# Changes to a minibinder against a bacterial four helix bundle protein

Target, a bacterial four helix bundle protein: MEKFNFEELKVYQKSLMLIDEVYKQTRHFPKEEIYGLTSQFRRAASSIALNISEGAGSTNPEFRRYLQIALNSVKECVVCVEIAKRQSFIKKDDYDKFRNNLAELSKMITSLMKYLNK

Starting binder: MTTEEFLEDYLRRIEEFRRGSGGRAGKIAGEIVEKRKDDLELAMEAASDLLINLEKMYRRKNQ

Predicted starting complex, target first:
């Protein structure tokens, strides 16, 4: 059985960095959003890391299922970022940073799923 | 219930979930909350959202 090591989970480390940025930005969202966009964004971002971590100890087919859920959560984050920009909750530079990070996560998750498809 | 009592209860519930589910997601959720412990309102918000995530994962795993 092939062992995972922490370096093989670079996607996990990137997902934690995304969570940190989401909390940094959403703490400044209007208080009216605490049970709306703020919660949705935080939950979607956290779901990425939680599913990667839970799947990493599993069989390849099981890990792929968790990674698909993580990928869906990346897409939810993109929607949250687009809404936040449209509502002027985040500035263009922060929007661009989120989009770049989310695109990288999507690529890393997809590549890992392909690796595990063997 | 004070903010700190709520957070302590929440962290206890995450640890019970971790023991019951094989545990990586629960551990990571606890670390996310712990990183925000110096801002108790933010830690409570994080704890609430993470419990929702963990509950969804548990239901999925048992369906």
């Amino acid at each position: 059985m092939e062992k995972f090591n922490f370096e093989e989970l670079k996607v996990y480390q990137k997902s934690l960095m995304l969570i940190d940025e989401v909390y940094k930005q959403t703490r400044h969202f209007p208080k009216e959003e605490i049970y709306g966009l703020t919660s949705q964004f935080r939950r979607a971002a956290s779901s990425i890391a939680l599913n990667i971590s839970e799947g990493a100890g599993s069989t390849n087919p099981e890990f792929r299922r968790y990674l698909q859920i993580a990928l869906n959560s990346v897409k939810e984050c993109v929607v949250c970022v687009e809404i936040a920009k449209r509502q002027s909750f985040i500035k263009k530079d922060d929007y661009d940073k989120f989009r770049n990070n989310l695109a990288e996560l999507s690529k890393m998750i997809t590549s890992l799923m392909k690796y595990l498809n063997k | 219930m004070t903010t700190e009592e709520f957070l302590e209860d929440y962290l206890r519930r995450i640890e019970e979930f971790r023991r019951g589910s094989g545990g990586r997601a629960g551990k990571i959720a606890g670390e996310i909350v712990e990183k925000r412990k110096d801002d108790l309102e933010l830690a409570m918000e994080a704890a609430s959202d993470l419990l929702i995530n963990l509950e969804k994962m548990y239901r999925r795993k048992n369906q």

All structures and outcomes here are computed predictions, and none has been confirmed by experiment.

1. Q: What does L54I, in the binder's third helix, do to the starting design?

A: Predicted binding is reduced. Both leucine and isoleucine only graze target Leu50, so that contact explains little. Next door, binder Asn53 gains a hydrogen bond to target Ser46 but stops resting against target Arg43, which may reflect a small shift in the helix. The starting design remains the parent sequence.

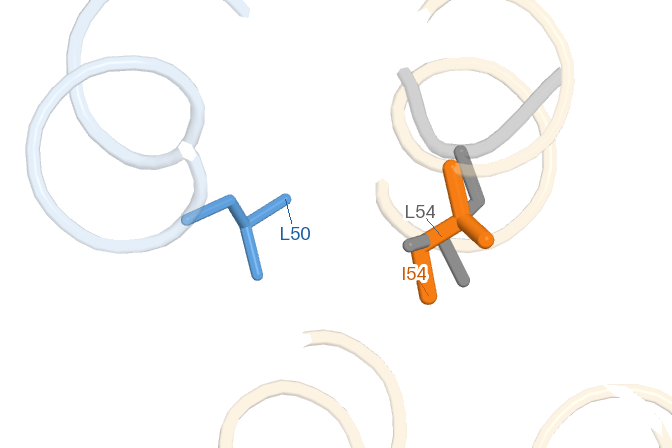
L54I beside target Leu50, with the old side chain gray, the new one orange and the target in blue. Dashes in these pictures mark polar contacts in a single prediction; the description keeps to bonds found in a majority of the models.

2. Q: How does the binder fare with D49L in its third helix?

A: Predicted binding is greatly reduced. Binder Asp49 lies against target Ser39 and Arg43, hydrogen bonding to the serine and forming a salt bridge with the arginine. Leucine can make neither polar interaction, which probably explains the loss, although the variant cannot be placed reliably on the target. Asp49 stays.

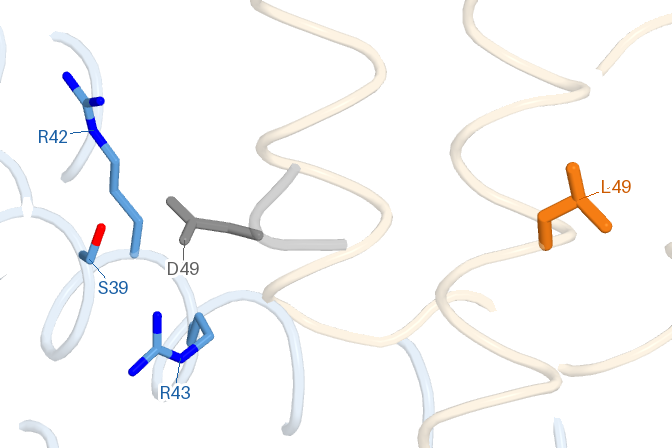
D49L laid onto the parent's pose, with target Ser39, Arg42 and Arg43.

3. Q: What happens when R24H and I28P are made together in the second helix?

A: The pair sharply reduces predicted binding and is dropped. In the parent sequence, Arg24 rests on target Ser53 and Glu54, while Ile28 fits against target Tyr12 and Leu50. The variant's position is too uncertain to show new contacts. Proline could both distort the helix and remove hydrophobic packing, but this variant does not separate the two changes.

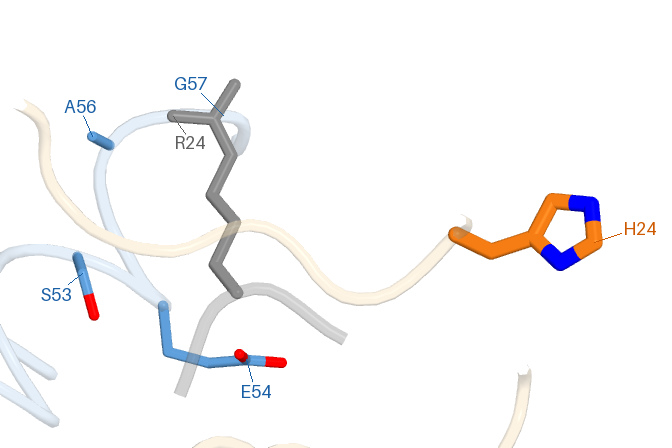
R24H overlaid on the parent's pose, near target Ser53, Glu54, Ala56 and Gly57.

4. Q: What is the effect of R24E with N53L?

A: Predicted binding is much reduced, and no dependable bound arrangement emerges. Binder Asn53 had hydrogen bonded to the backbone of target Arg43 and touched target Arg43 and Leu50. A leucine side chain cannot supply that bond, while glutamate at binder position 24 would bring negative charge near target Glu54. Either change could be responsible, and neither is kept.

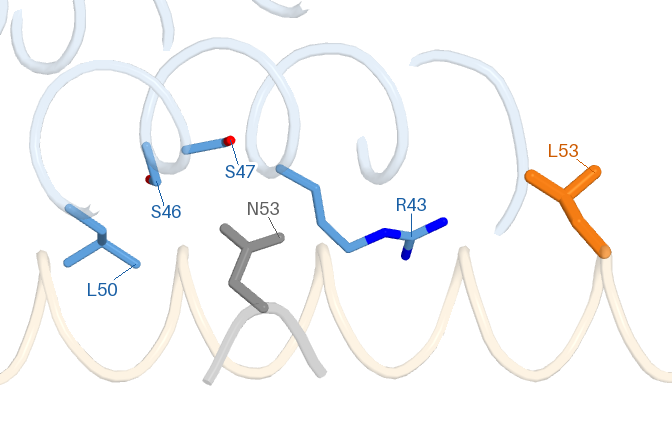
N53L laid onto the parent's pose, with target Arg43, Ser46, Ser47 and Leu50.

5. Q: What does S48R do in the third helix?

A: It improves predicted binding. Binder Ser48 had no consistent contact with the target, whereas arginine reaches Tyr35 in a target loop. A long, positively charged side chain suits an aromatic ring, a plausible source of the gain. Binder Asn53 also picks up a hydrogen bond to target Ser46 and contact with target Ser47. This variant becomes the parent sequence.

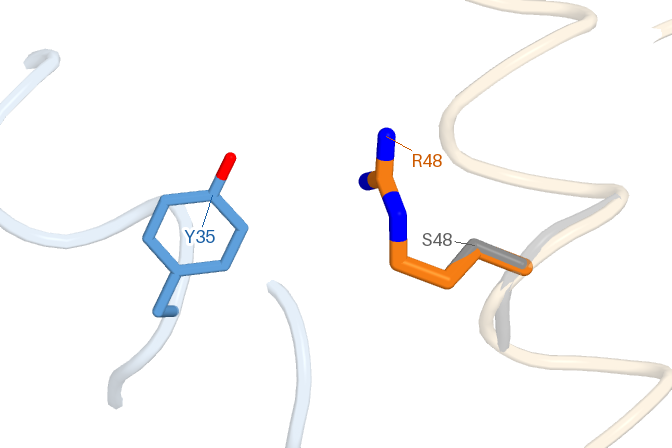
S48R with target Tyr35.

6. Q: How does I52V, one helical turn further along, affect the design?

A: Predicted binding is essentially unchanged. Valine leans on target Arg43 as isoleucine did, suggesting that the extra carbon adds little. The parent sequence keeps Ile52.

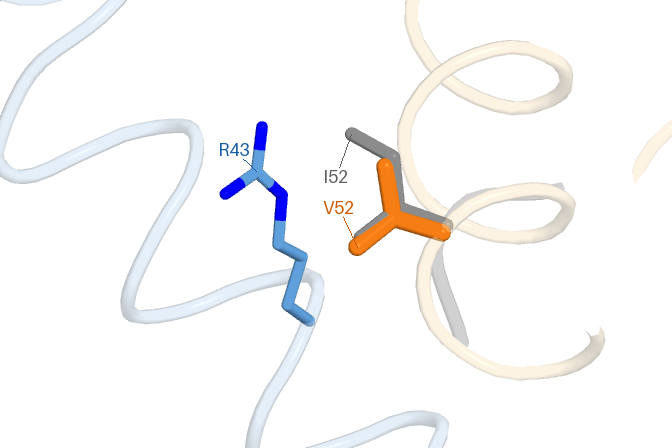
I52V with target Arg43.

7. Q: What follows from combining E31A and R48L?

A: Predicted binding is strongly reduced. Alanine at position 31, in the binder's second helix, removes a negative charge close to target Glu7, which would ordinarily seem harmless or helpful. Leucine at binder position 48 loses the contact with target Tyr35, and binder Asn53 no longer meets target Ser47. Losing Tyr35 is a reasonable suspect, though neither change is tested alone. Both are discarded.

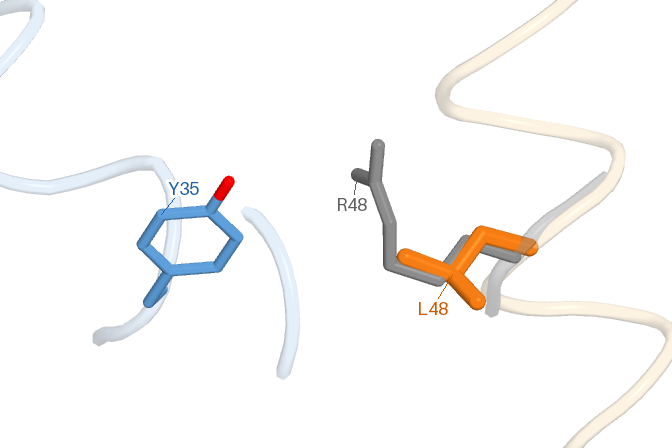
R48L with target Tyr35.

8. Q: How does the binder respond to R36Y with E45Q?

A: Together they improve predicted binding. In the second helix, binder Tyr36 keeps the arginine's contact with target Tyr23 but gives up its salt bridge to target Asp20. In the third, binder Gln45 replaces a salt bridge to target Arg42 with a hydrogen bond and lies against target Ile34. Contacts from binder Ala25 to target Glu54 and from binder Asn53 to target Ser47 disappear. Aromatic and neutral polar packing may outweigh these losses, but the credit belongs to the pair. Both changes enter the parent sequence.

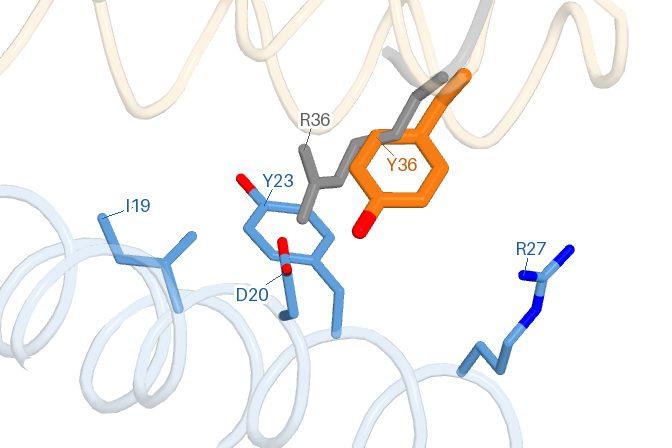
R36Y with target Ile19, Asp20, Tyr23 and Arg27.

9. Q: What does S21Y do in the loop before the second helix?

A: Predicted binding stays about level. Despite its size, tyrosine only brushes target Glu54, as serine did. Binder Lys56 comes near the similarly charged target Arg43, with no evident net cost. Ser21 is retained.

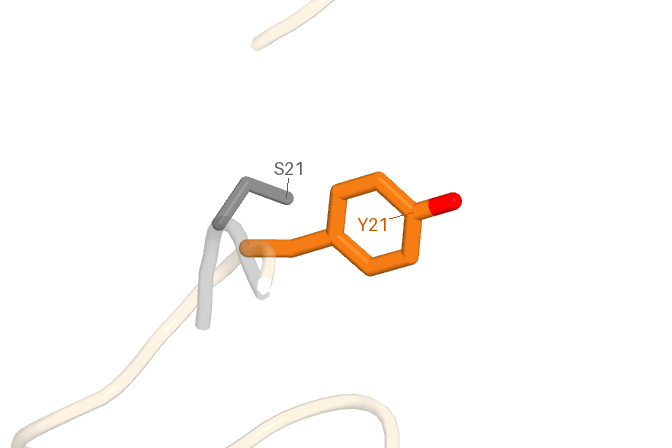
S21Y, with no target residue close enough to be drawn.

10. Q: What does G22L do in the same loop?

A: Predicted binding is improved. Glycine scarcely reached target Glu54, while leucine settles against it. Binder Ala25 regains contact with that glutamate, and the backbone of binder Arg24 gains a hydrogen bond to it, although Arg24 loses its bond to the backbone of target Ala56. Leucine may help seat the start of the second helix around Glu54. G22L is carried forward.

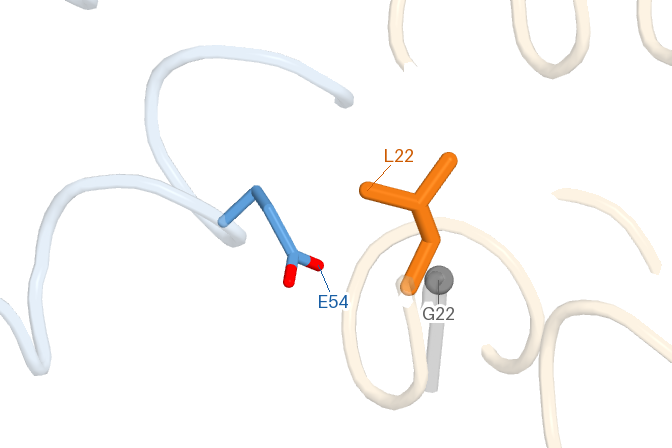
G22L with target Glu54.

11. Q: What is the result of I52S?

A: There is no appreciable change in predicted binding. Serine still touches target Arg43 and adds a hydrogen bond to it, while binder Asn53 recovers contact with target Ser47. With isoleucine, valine and serine performing alike, binder position 52 appears tolerant in both size and polarity. Ile52 stays.

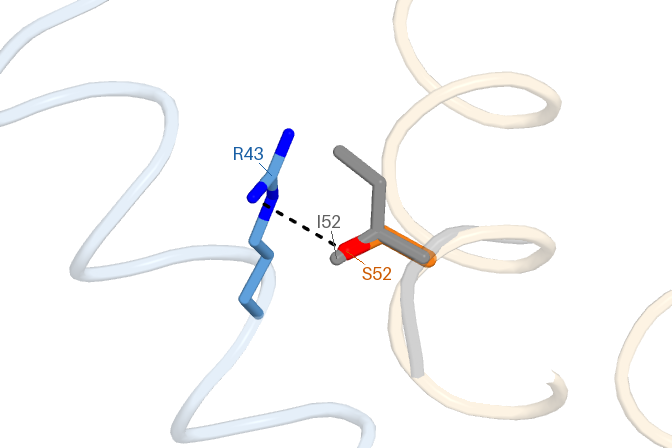
I52S with target Arg43.

12. Q: How does K27A, in the second helix, compare with the parent sequence?

A: Predicted binding is about the same. Neither lysine nor alanine holds a lasting contact with the target here, and both suit a helix, so there seems little to gain or lose. The change is not adopted.

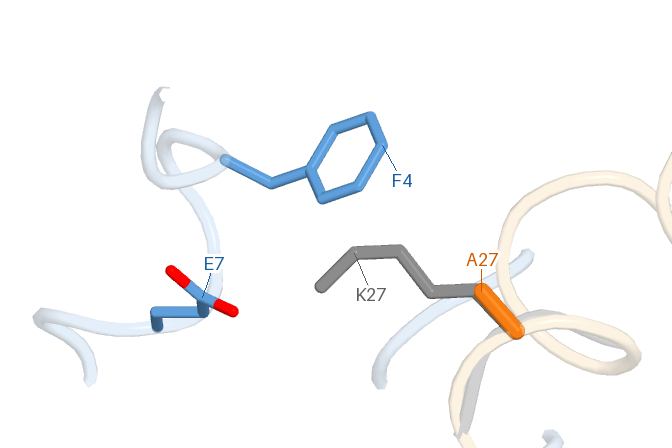
K27A with target Phe4 and Glu7.

13. Q: What happens with A29L, two residues further along?

A: Predicted binding is greatly reduced. Alanine and leucine both make only glancing contact with target Leu50, so the target contacts do not explain the result. The larger side chain might crowd the binder's own helices and disturb the face they present. Ala29 is kept.

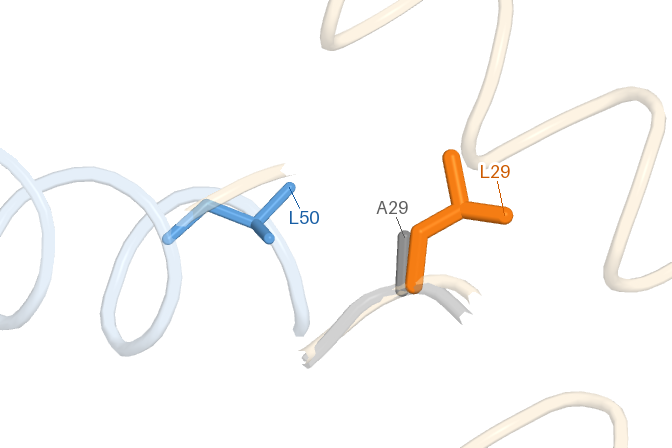
A29L with target Leu50.

14. Q: What does L42I do near the start of the third helix?

A: It leaves predicted binding practically unchanged. Either isomer sits against target Tyr23, which suggests that this contact accepts more than one hydrophobic shape. The parent sequence keeps Leu42.

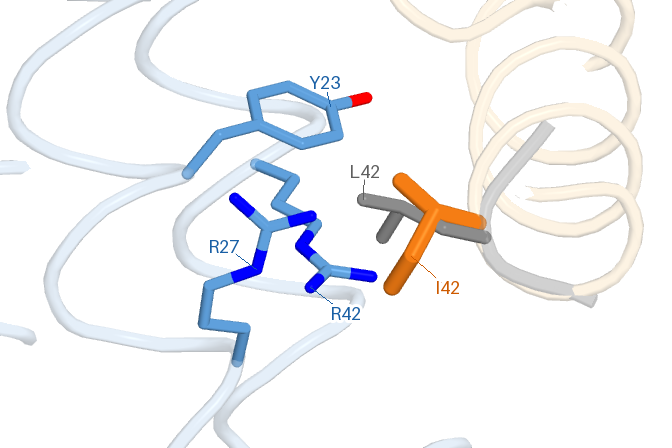
L42I with target Tyr23, Arg27 and Arg42.

15. Q: What is the effect of R24A?

A: Predicted binding holds roughly steady. Alanine loses the arginine's hydrogen bond to the backbone of target Ser53, but still contacts target Ser53 and Glu54 and now touches target Phe6. Its own backbone keeps the bond to Glu54. The long side chain thus seems dispensable, casting suspicion on I28P and N53L in variants 3 and 4, although histidine or glutamate here could carry separate penalties. Arg24 remains.

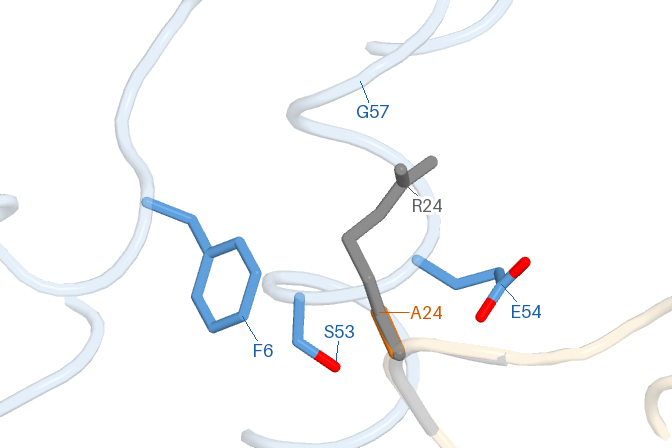
R24A with target Phe6, Ser53, Glu54 and Gly57.

16. Q: How do I32Y and Q45S perform together?

A: They reduce predicted binding. Binder Ile32, in the second helix, only skimmed target Ile19 and Tyr23. Tyrosine presses against target Leu16 and Ile19 and hydrogen bonds to target Asp20 and the Leu16 backbone. Binder Ser45 keeps the hydrogen bond to target Arg42 but loses target Ile34, while binder Asn53 gains contact with target Ser47. The lost packing or the cost of accommodating tyrosine may outweigh the new interactions, but the pair leaves the cause open. Neither change is kept.

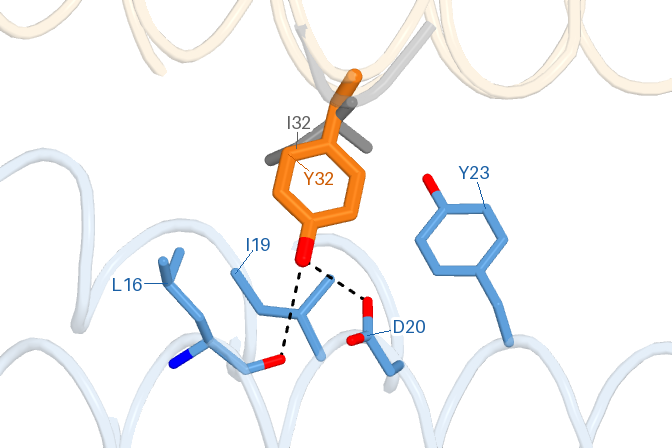
I32Y with target Leu16, Ile19, Asp20 and Tyr23.

17. Q: What does A25R do near the start of the second helix?

A: Predicted binding is severely reduced. Binder Ala25 nestles against target Leu50 and Glu54, with its backbone hydrogen bonded to the glutamate. Arginine might seem a good charge partner for Glu54, but is probably too bulky for such a close approach. The variant yields no trustworthy placement to confirm this, and Ala25 stays.

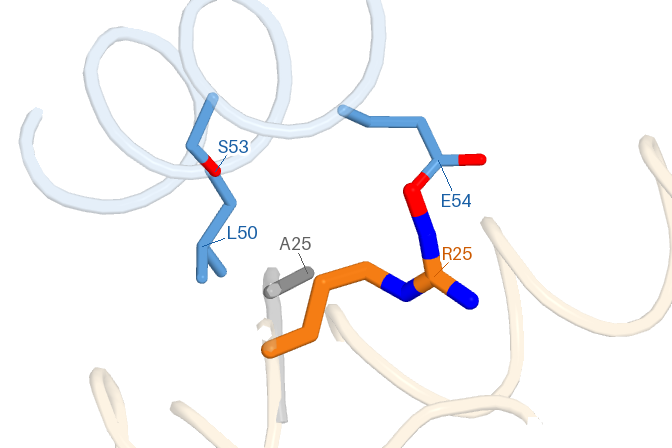
A25R overlaid on the parent's pose, with target Leu50, Ser53 and Glu54.

The best design overall is variant 10, which carries G22L, R36Y, E45Q and S48R. Its predicted binding is greatly improved over the start, and its interface is modelled with confidence.

Final binder: MTTEEFLEDYLRRIEEFRRGSLGRAGKIAGEIVEKYKDDLELAMQAARDLLINLEKMYRRKNQ

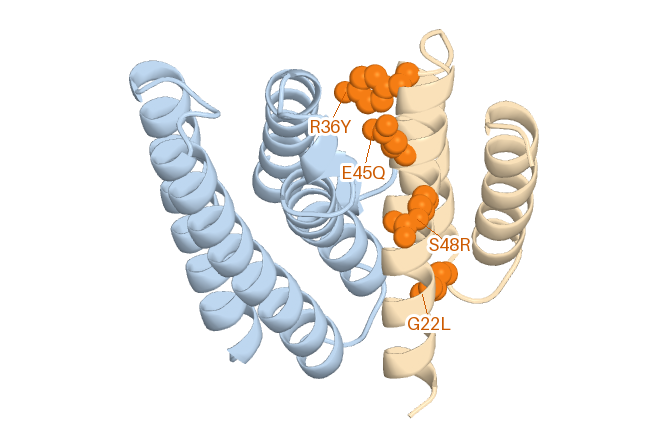
The whole final complex, with the target pale blue, the binder pale orange and side chains that differ from the start as orange spheres.

Against this target, the predictions favor a close fit around target Leu50 and Glu54. The binder provides it through Leu22 in the loop, a small Ala25, hydrophobic Ile28 and backbone hydrogen bonds from positions 24 and 25. Binder Met57 and Lys61 add packing and a salt bridge there, though neither was varied.

Along target Ser39, Arg43 and Ser46, the predictions favor polar partners: aspartate at binder position 49 and probably asparagine at 53. Arginine at binder position 48 supplies the reach to target Tyr35. Binder Tyr36 and Gln45 are favored as a pair, the first against target Tyr23 and the second at target Ile34 and Arg42. Either leucine or isoleucine at binder position 42 also suits Tyr23.

Binder positions 21, 27 and 52 tolerate the changes tried, and 24 accepts alanine. The predictions argue against bulk at 25 or 29, leucine at 49 and isoleucine at 54. Proline at 28, leucine at 48 or 53, and Tyr32 with Ser45 also look unfavorable, although that evidence comes only from paired changes.